# Side-chain replacements in a nanobody against a Bacillales riboflavin biosynthesis protein

The target was a riboflavin biosynthesis protein from Bacillales, or possibly one domain of it.

Target sequence: MLVKYKSAFKKIAMGLLSYMPDLKDIKTLTETIHRYEEDEKSKLYLWKKDDDFVGVIGFTEQADGTRLLEHVCVNPSFRSEGIGVKMVCTLEDRLDAKFIGNESTEPFLNNCQSHRTNLET

Starting nanobody, numbered sequentially along the chain: QVQLQESGGGLVQAGGSLRLSCAASGSIASFPFTGWYRQAPGKQRELVAVIVIPLIEYADSVKGRFTISRDNAKNTVYLQMDSLRPEDTAVYYCNAVTYSSEGSDYWGQGTQVTVSS

In silico complex, binder last:
């Protein structure tokens, strides 16, 4: 289930985000989390499974109103359970909105759309 | 509940070396954040070195002199401190964070490192 980021989860979020290709040093990780904390248009969520956080998802609402899905990351021990796709689909449903992707998040968006199409058939 | 116990502190001459150990009561392989902090008298606690899997970072003041490592089989985090200076004198604290939503941030009681000139 999705849980909104709080500063108490900062070190956990750093651990999850550190698997992103573009977040390969702790300075960049810290700056990215700071932006999610301070920018009203940037939102970060964690995925809770049982009593643990196992994934993280983040987006920014751009000036033209589009929502850029910047970060989707899942703890490697929980990969192959479809958690990345679940996070994207669940967050789109909660916001009643669609994301646009970047190079690293586009595959999760494509898989979310395929999942919705299969359920409708 | 994770418990952390530091060891390996002591008195050493400038230029010397020490190796700190932090034994954990839980499996550290699953911890997203493990690290060392230090606090000198009259100063705030400051970061020395961290492992944020898979990343390792150091405070600028210790780069090239200190090395953080983990032994997952022994559930132990190490800090190898070489070329020690008097300004490295502090209480050194082990820190570990788990993925738990119910309480995740754990600290040891600290070990004193004193570097004499």
């Amino acid at each position: 289930m999705l849980v909104k980021y709080k500063s108490a989860f900062k070190k956990i979020a750093m651990g999850l985000l550190s698997y992103m290709p573009d977040l390969k040093d702790i300075k960049t990780l810290t700056e990215t989390i700071h932006r999610y904390e301070e920018d009203e248009k940037s939102k970060l969520y964690l995925w809770k499974k049982d009593d643990d956080f196992v994934g993280v998802i983040g987006f920014t609402e751009q000036a033209d109103g589009t929502r850029l899905l910047e970060h989707v990351c899942v703890n490697p021990s929980f990969r192959s359970e479809g958690i990345g796709v679940k996070m994207v689909c669940t967050l789109e449903d909660r916001l009643d909105a669609k994301f646009i992707g970047n190079e690293s998040t586009e595959p999760f968006l494509n898989n979310c759309q395929s999942h919705r199409t299969n359920l409708e058939t | 509940q994770v418990q952390l116990q530091e060891s390996g502190g002591g008195l050493v001459q400038a230029g010397g070396s020490l190796r700190l150990s932090c034994a954990a009561s839980g499996s550290i392989a699953s911890f997203p954040f493990t690290g060392w902090y230090r606090q000198a008298p009259g100063k705030q606690r400051e970061l020395v070195a961290v492992i944020v899997i898979p990343l390792i970072e150091y405070a600028d003041s210790v780069k090239g002199r200190f090395t953080i490592s983990r032994d997952n089989a022994k559930n132990t985090v190490y800090l190898q401190m070489d070329s020690l200076r008097p300004e490295d004198t502090a209480v050194y604290y082990c820190n570990a964070v788990t993925y738990s939503s119910e309480g995740s941030d754990y600290w040891g009681q600290g070990t004193q490192v004193t570097v004499s000139s």

All structures and outcomes described here were predicted by computation, and none was measured experimentally.

## The CDR loops against the target's helix and strand

Trial 1 introduced F33W, E57D and Y99W, and the modelled interaction became stronger. In CDR1, W33 kept phenylalanine's contact with target K11 and also reached M14, while D57 in CDR2 still lay against target I26. In CDR3, W99 retained tyrosine's packing on target I12 and L16 and its backbone hydrogen bond with F53, adding G15 and D52. Binder Y37 gained a hydrogen bond to target K11. The larger rings plausibly covered more of the helix, although no replacement was tested alone. This design became the reference, the running best on which further trials were built.

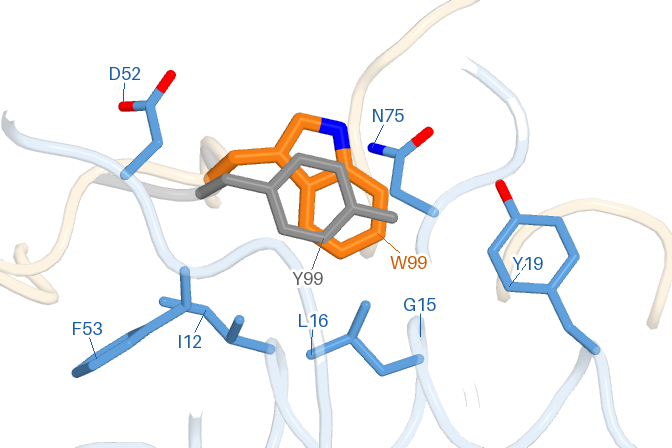
Y99W near target I12, G15, L16, D52 and F53, with the old side chain gray, the new one orange and target residues blue. Only one of the repeated predictions is pictured each time, with dashes for its possible hydrogen bonds; the text follows the consensus of the predictions, so the two can differ.

Trial 2 combined W33M with G103L, and the modelled interface deteriorated sharply. M33 still touched target K11 and M14, but L103 in CDR3 found no stable partner where glycine had grazed target A8 and I12. Binder P32, V52 and I53 also lost contacts. Either the missing ring or the added bulk could have unsettled the loops, and neither was kept.

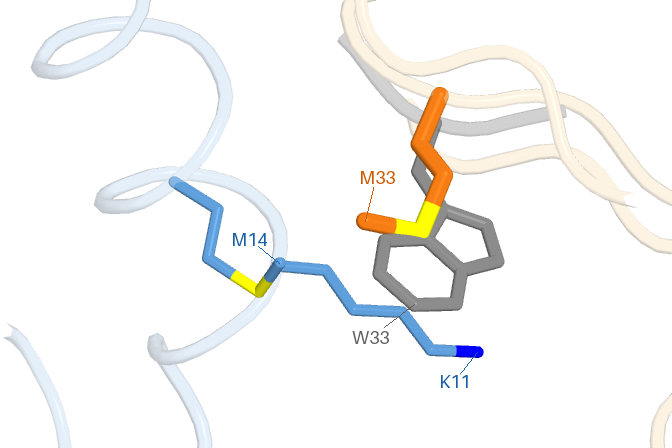
W33M beside target K11 and M14.

With S101L and G103S in trial 3, the modelled interaction was much weaker. Binder S101 had packed on target K48 and F53 and bonded to the D51 backbone through both its own backbone and its hydroxyl. Leucine reached target F9 but could not supply the hydroxyl bond, and S103 made no lasting contact. The contacts did not reveal which replacement cost more.

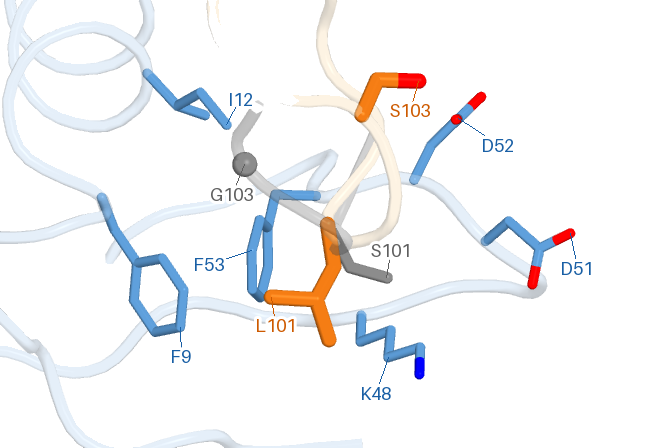
S101L and G103S near target F9, I12, K48, D51 and F53.

In trial 4, W99S and S100N caused a large deterioration of the modelled interface. S99 preserved the backbone bond with target F53 but gave up all of tryptophan's packing. N100 formed a backbone hydrogen bond to target D52, which serine had only brushed. That bond probably could not compensate for leaving the nonpolar surface around target I12 and L16 uncovered.

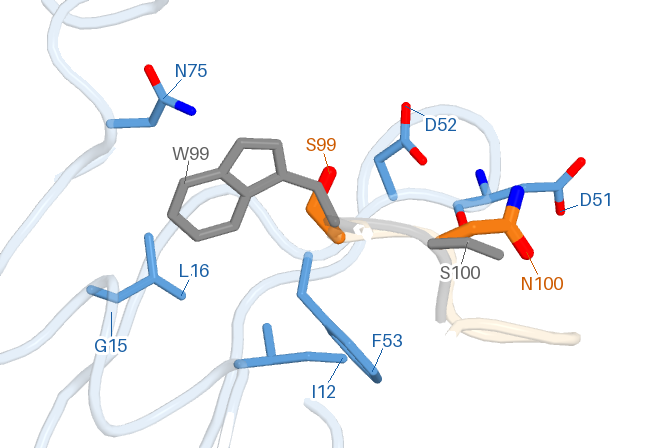
W99S and S100N with target I12, G15, L16, D52 and F53.

Trial 5 made V52L, S101Q and D105Q, and the modelled interaction weakened greatly. In CDR2, L52 kept target M14 but exchanged I26 for G15. Q101 hydrogen-bonded to target K48 and touched F9, without serine's side-chain bond to D51. Q105 offered target K11 a neutral hydrogen bond in place of aspartate's salt bridge. The lost charge pairing and shifted CDR2 packing were both possible causes.

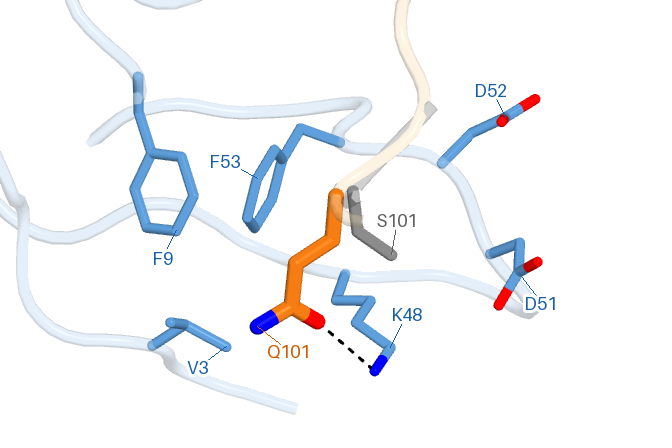
S101Q among target F9, K48, D51 and F53.

After W99K and S101N in trial 6, the modelled interface deteriorated severely. The complex could not be modelled with confidence, so the new contacts were unknown. A flexible, charged lysine would be expected to substitute poorly for a broad ring against target I12 and L16, but asparagine might also have contributed.

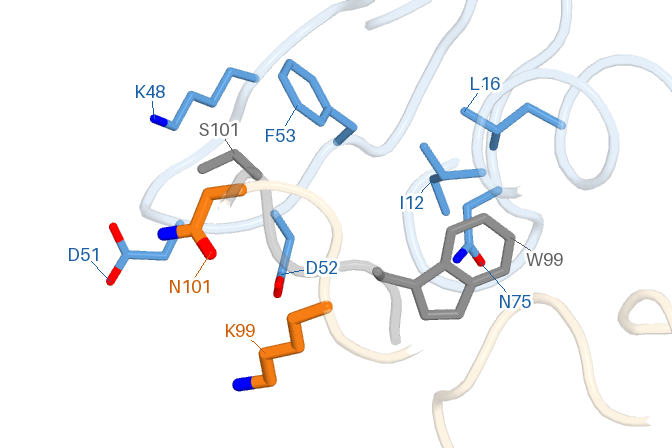
W99K and S101N with target I12, L16, K48, D51 and F53.

Trial 7 paired N95L with D105N in CDR3, and the modelled interaction became far weaker. L95 merely rested against target K11, to which asparagine had hydrogen-bonded, and N105 lost the salt bridge without forming another steady contact. The bond from binder Y37 disappeared too. The lysine's charged tip was thus deprived of its polar partners, a likely reason for the decline.

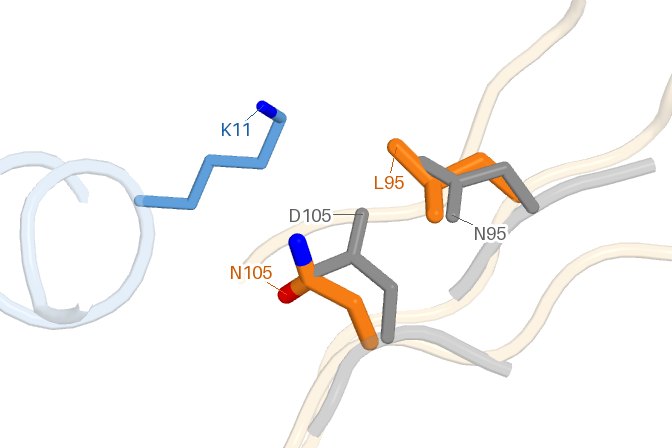
N95L and D105N around target K11.

## CDR2 and the neighbouring CDR3 contacts

Trial 8 changed CDR2 through I53L, P54Y and L55Q, leaving the modelled interaction about as strong as before. L53 added target G15 to isoleucine's contact with Y19, whereas Y54 lost proline's faint touch on S18. Binder L55 had packed against target K24, D25, I26 and L29. Glutamine kept K24 and hydrogen-bonded to the backbone of L23 and D25, perhaps offsetting the lost packing. The reference was retained.

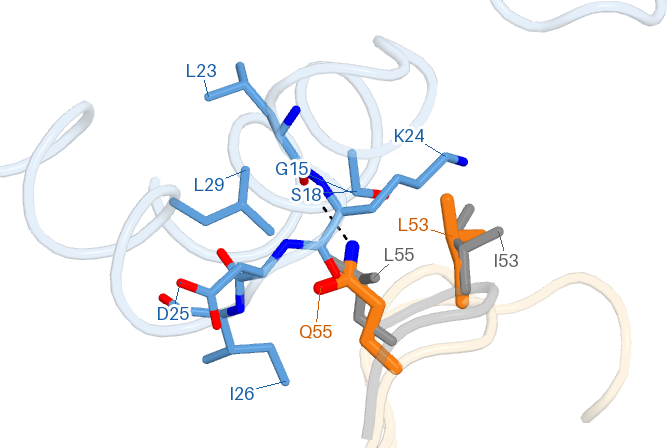
L55Q and I53L near target G15, L23, K24, D25, I26 and L29.

In trial 9, L55I alone weakened the modelled interaction. Isoleucine touched target S18 and K24 but no longer D25, I26 or L29, and binder W99 lost target G15. Since the two side chains are isomers, shape was the likely cause: branching next to the backbone seemed to suit this site less well.

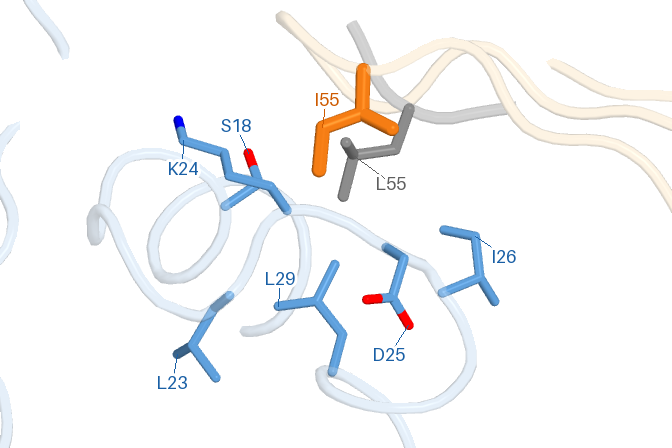
L55I beside target S18, K24, D25, I26 and L29.

Trial 10 brought together V52Y, W99Q and D105Q, and the modelled interface deteriorated drastically. No reliable arrangement of the two proteins emerged. The replacements had enlarged a side chain facing target M14 and I26, removed the ring over I12 and L16, and neutralized a partner of K11, so the loss could not be assigned to any one.

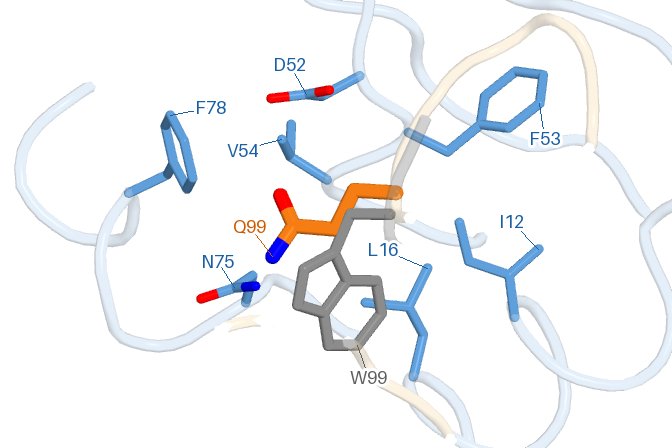
W99Q with target I12, L16, D52 and F53.

T98I and G103Y, in trial 11, made the modelled interaction much weaker. I98 only skimmed target I12, as threonine had, and Y103 made no steady contact. Farther away, binder P32, V52 and L55 lost target I12, M14 and L29, respectively. A bulky residue in place of glycine might have reshaped CDR3, though the local contacts explained little.

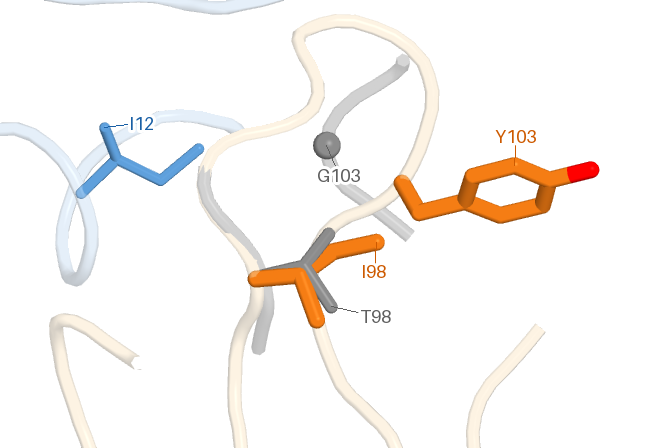
G103Y and T98I near target I12.

Trial 12 tested P54R by itself, and the modelled interface improved. Proline had lightly touched target S18, and arginine had no consistent partner. Binder P32 lost target I12, while binder E102 came close to the similarly charged target D51. These contacts did not account for the gain. The design became the new reference.

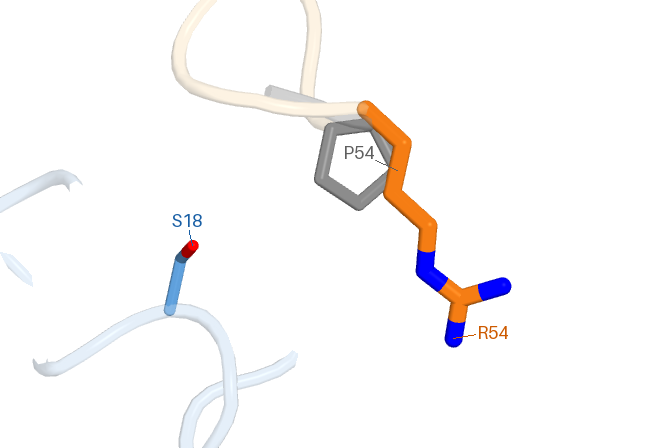
P54R beside target S18.

With V52K, L55I and E102P in trial 13, the modelled interaction weakened greatly, and the binder's placement was too uncertain to assign contacts. Lysine introduced a charge where valine had met target M14 and I26, and proline removed glutamate's salt bridge with target K48. Either could have compounded the penalty already seen for L55I.

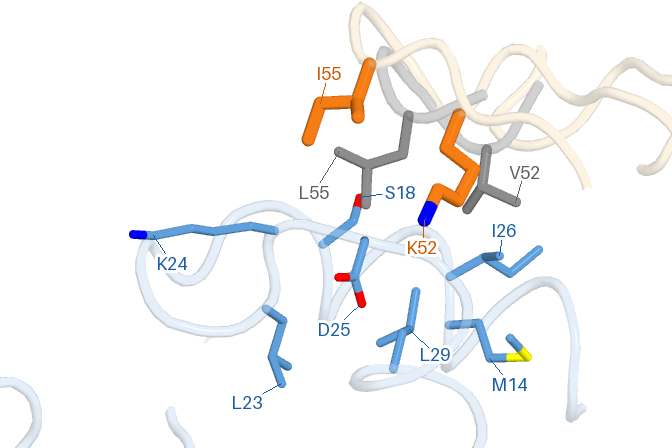
L55I and V52K near target M14, K24, D25 and I26.

Trial 14 introduced L55P, and the modelled interface deteriorated. Proline kept target K24 and I26 but traded D25 for S18. Like isoleucine, it crowds and restricts the backbone, which might explain why both fared poorly while the longer, more flexible glutamine had been tolerated alongside other changes.

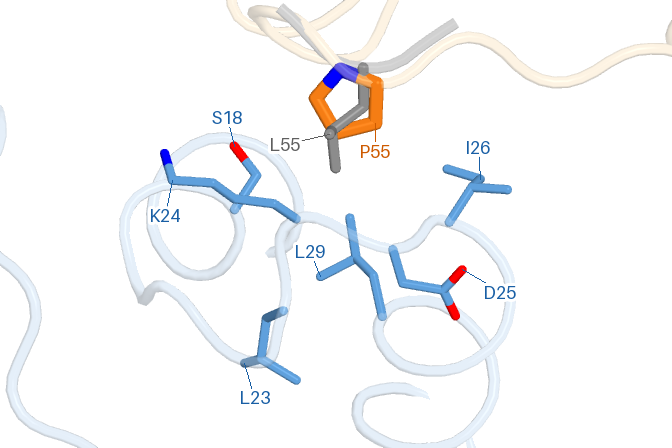
L55P with target S18, K24, D25 and I26.

## The CDR3 turn and the interface margins

In trial 15, G103A and S104T strengthened the modelled interaction. A103 packed against target F9, where glycine had made no steady contact, while T104 lost serine's marginal touch on I12. Binder P32 regained target I12, and binder E102 no longer sat close to target D51. A methyl group plausibly suited the nonpolar space beside F9, although threonine's share was not isolated. Both replacements entered the reference.

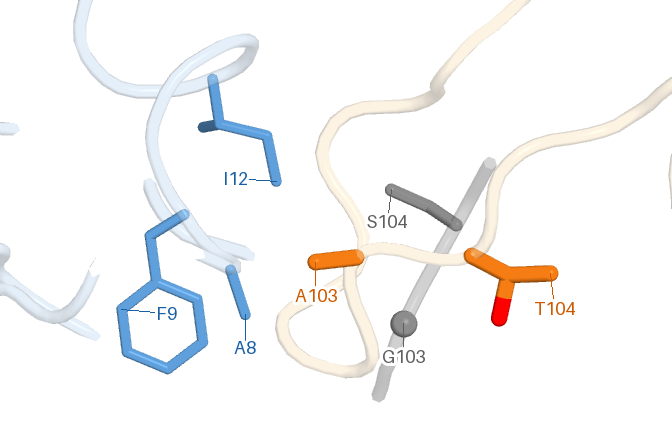
G103A and S104T near target A8, F9 and I12.

Trial 16 made I56T in CDR2, and the modelled interface was essentially unchanged. Both side chains only grazed target I26, suggesting that this position mattered little. The replacement was not carried forward.

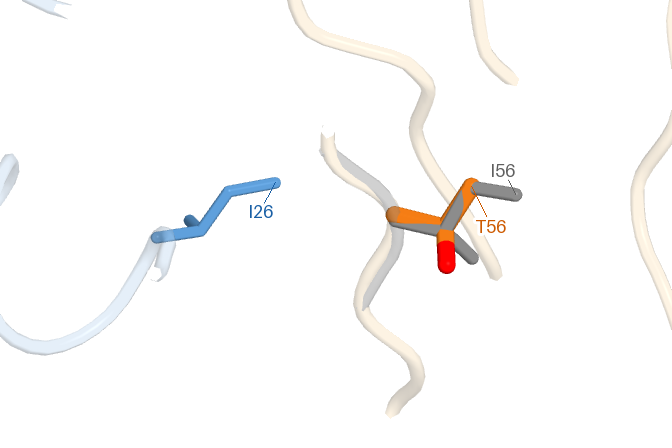
I56T beside target I26.

V50L, I56K and S101V in trial 17 likewise left the modelled interaction at about the same strength. L50 reached target I26 more fully than valine had, and K56 remained peripheral. V101 lost the hydroxyl bond but kept the backbone bond and packed on target K48, D51, D52 and F53. The hydroxyl therefore appeared dispensable, at least in this combination. The reference stayed as it was.

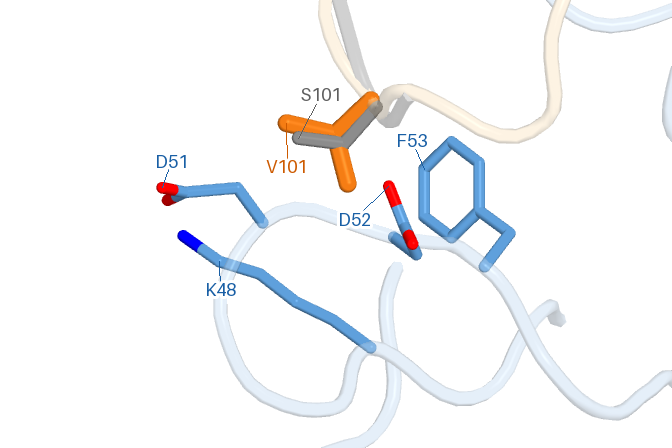
S101V among target K48, D51, D52 and F53.

Trial 18 introduced V97W in CDR3, and the modelled interaction became weaker. Valine had packed on target K11 and I12, but tryptophan kept only K11. Binder Y37, N95 and D105 all lost their polar bonds to that lysine, suggesting that the large ring had displaced it from its partners.

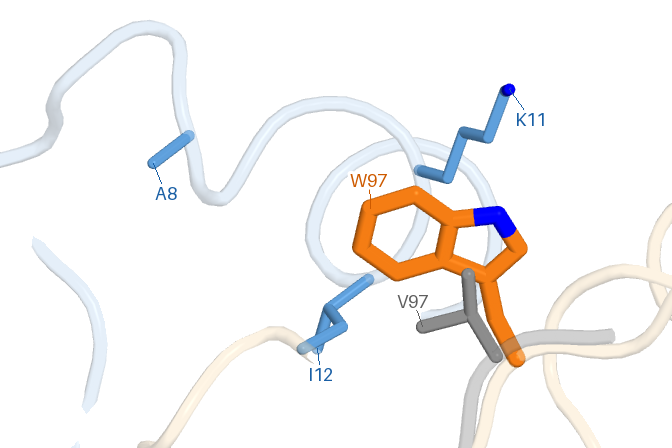
V97W near target A8, K11 and I12.

In trial 19, P32K, I56Q and D57G produced a steep deterioration of the modelled interface. K32 lost proline's packing on target I12, Q56 stayed marginal, and G57 scarcely touched target I26, against which aspartate had rested. Binder V52 also lost target M14. Given the earlier tolerance at position 56, the other replacements were the likelier causes.

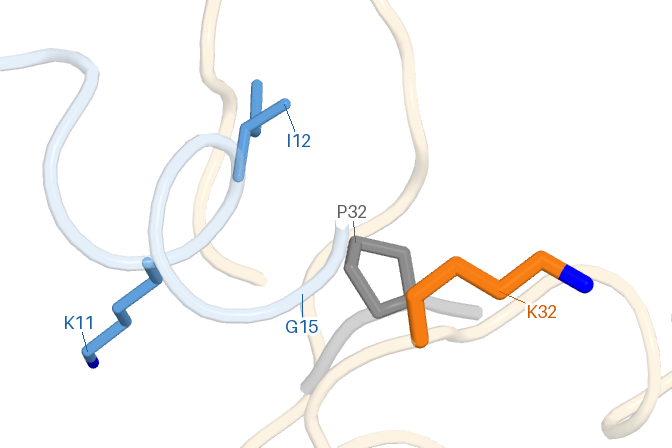
P32K near target K11, I12 and G15.

## The interface as a whole

The best design came from trial 15 and carried F33W, P54R, E57D, Y99W, G103A and S104T. Its modelled interaction was far stronger than that of the starting nanobody, and its interface was predicted with confidence.

Final sequence: QVQLQESGGGLVQAGGSLRLSCAASGSIASFPWTGWYRQAPGKQRELVAVIVIRLIDYADSVKGRFTISRDNAKNTVYLQMDSLRPEDTAVYYCNAVTWSSEATDYWGQGTQVTVSS

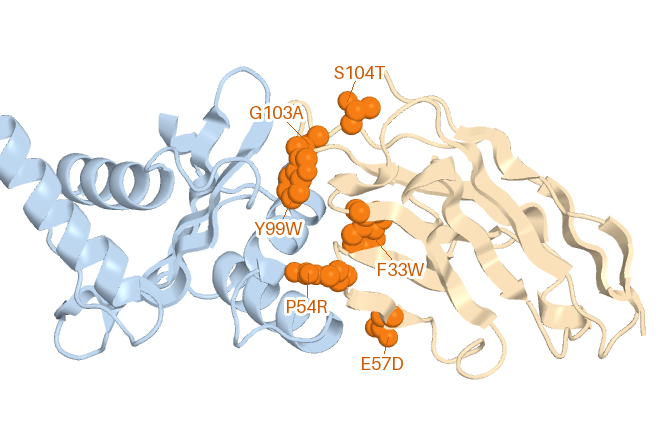
The final complex, with the target pale blue, the binder pale orange and side chains differing from the start as orange spheres.

The predictions favored broad rings against the target helix, with binder W33 on K11 and M14 and binder W99 over I12, G15 and L16. Target K11 was best served by polar partners at binder Y37 and N95, a negative charge at D105 and a compact V97 alongside. CDR3 held target D51 and F53 through backbone bonds, with serine or possibly valine at binder position 101 and alanine at 103 facing target F9. In CDR2, the preferred designs had V52 against target M14 and I26, L55 against the K24 to L29 region, and arginine at 54 for reasons the contacts left open.

The predictions argued against isoleucine or proline at binder position 55, tryptophan at 97 and loss of the polar bonds to target K11. On the less direct evidence of combined replacements, they also disfavored removing the ring at binder position 99 or placing large side chains at 52 or 103.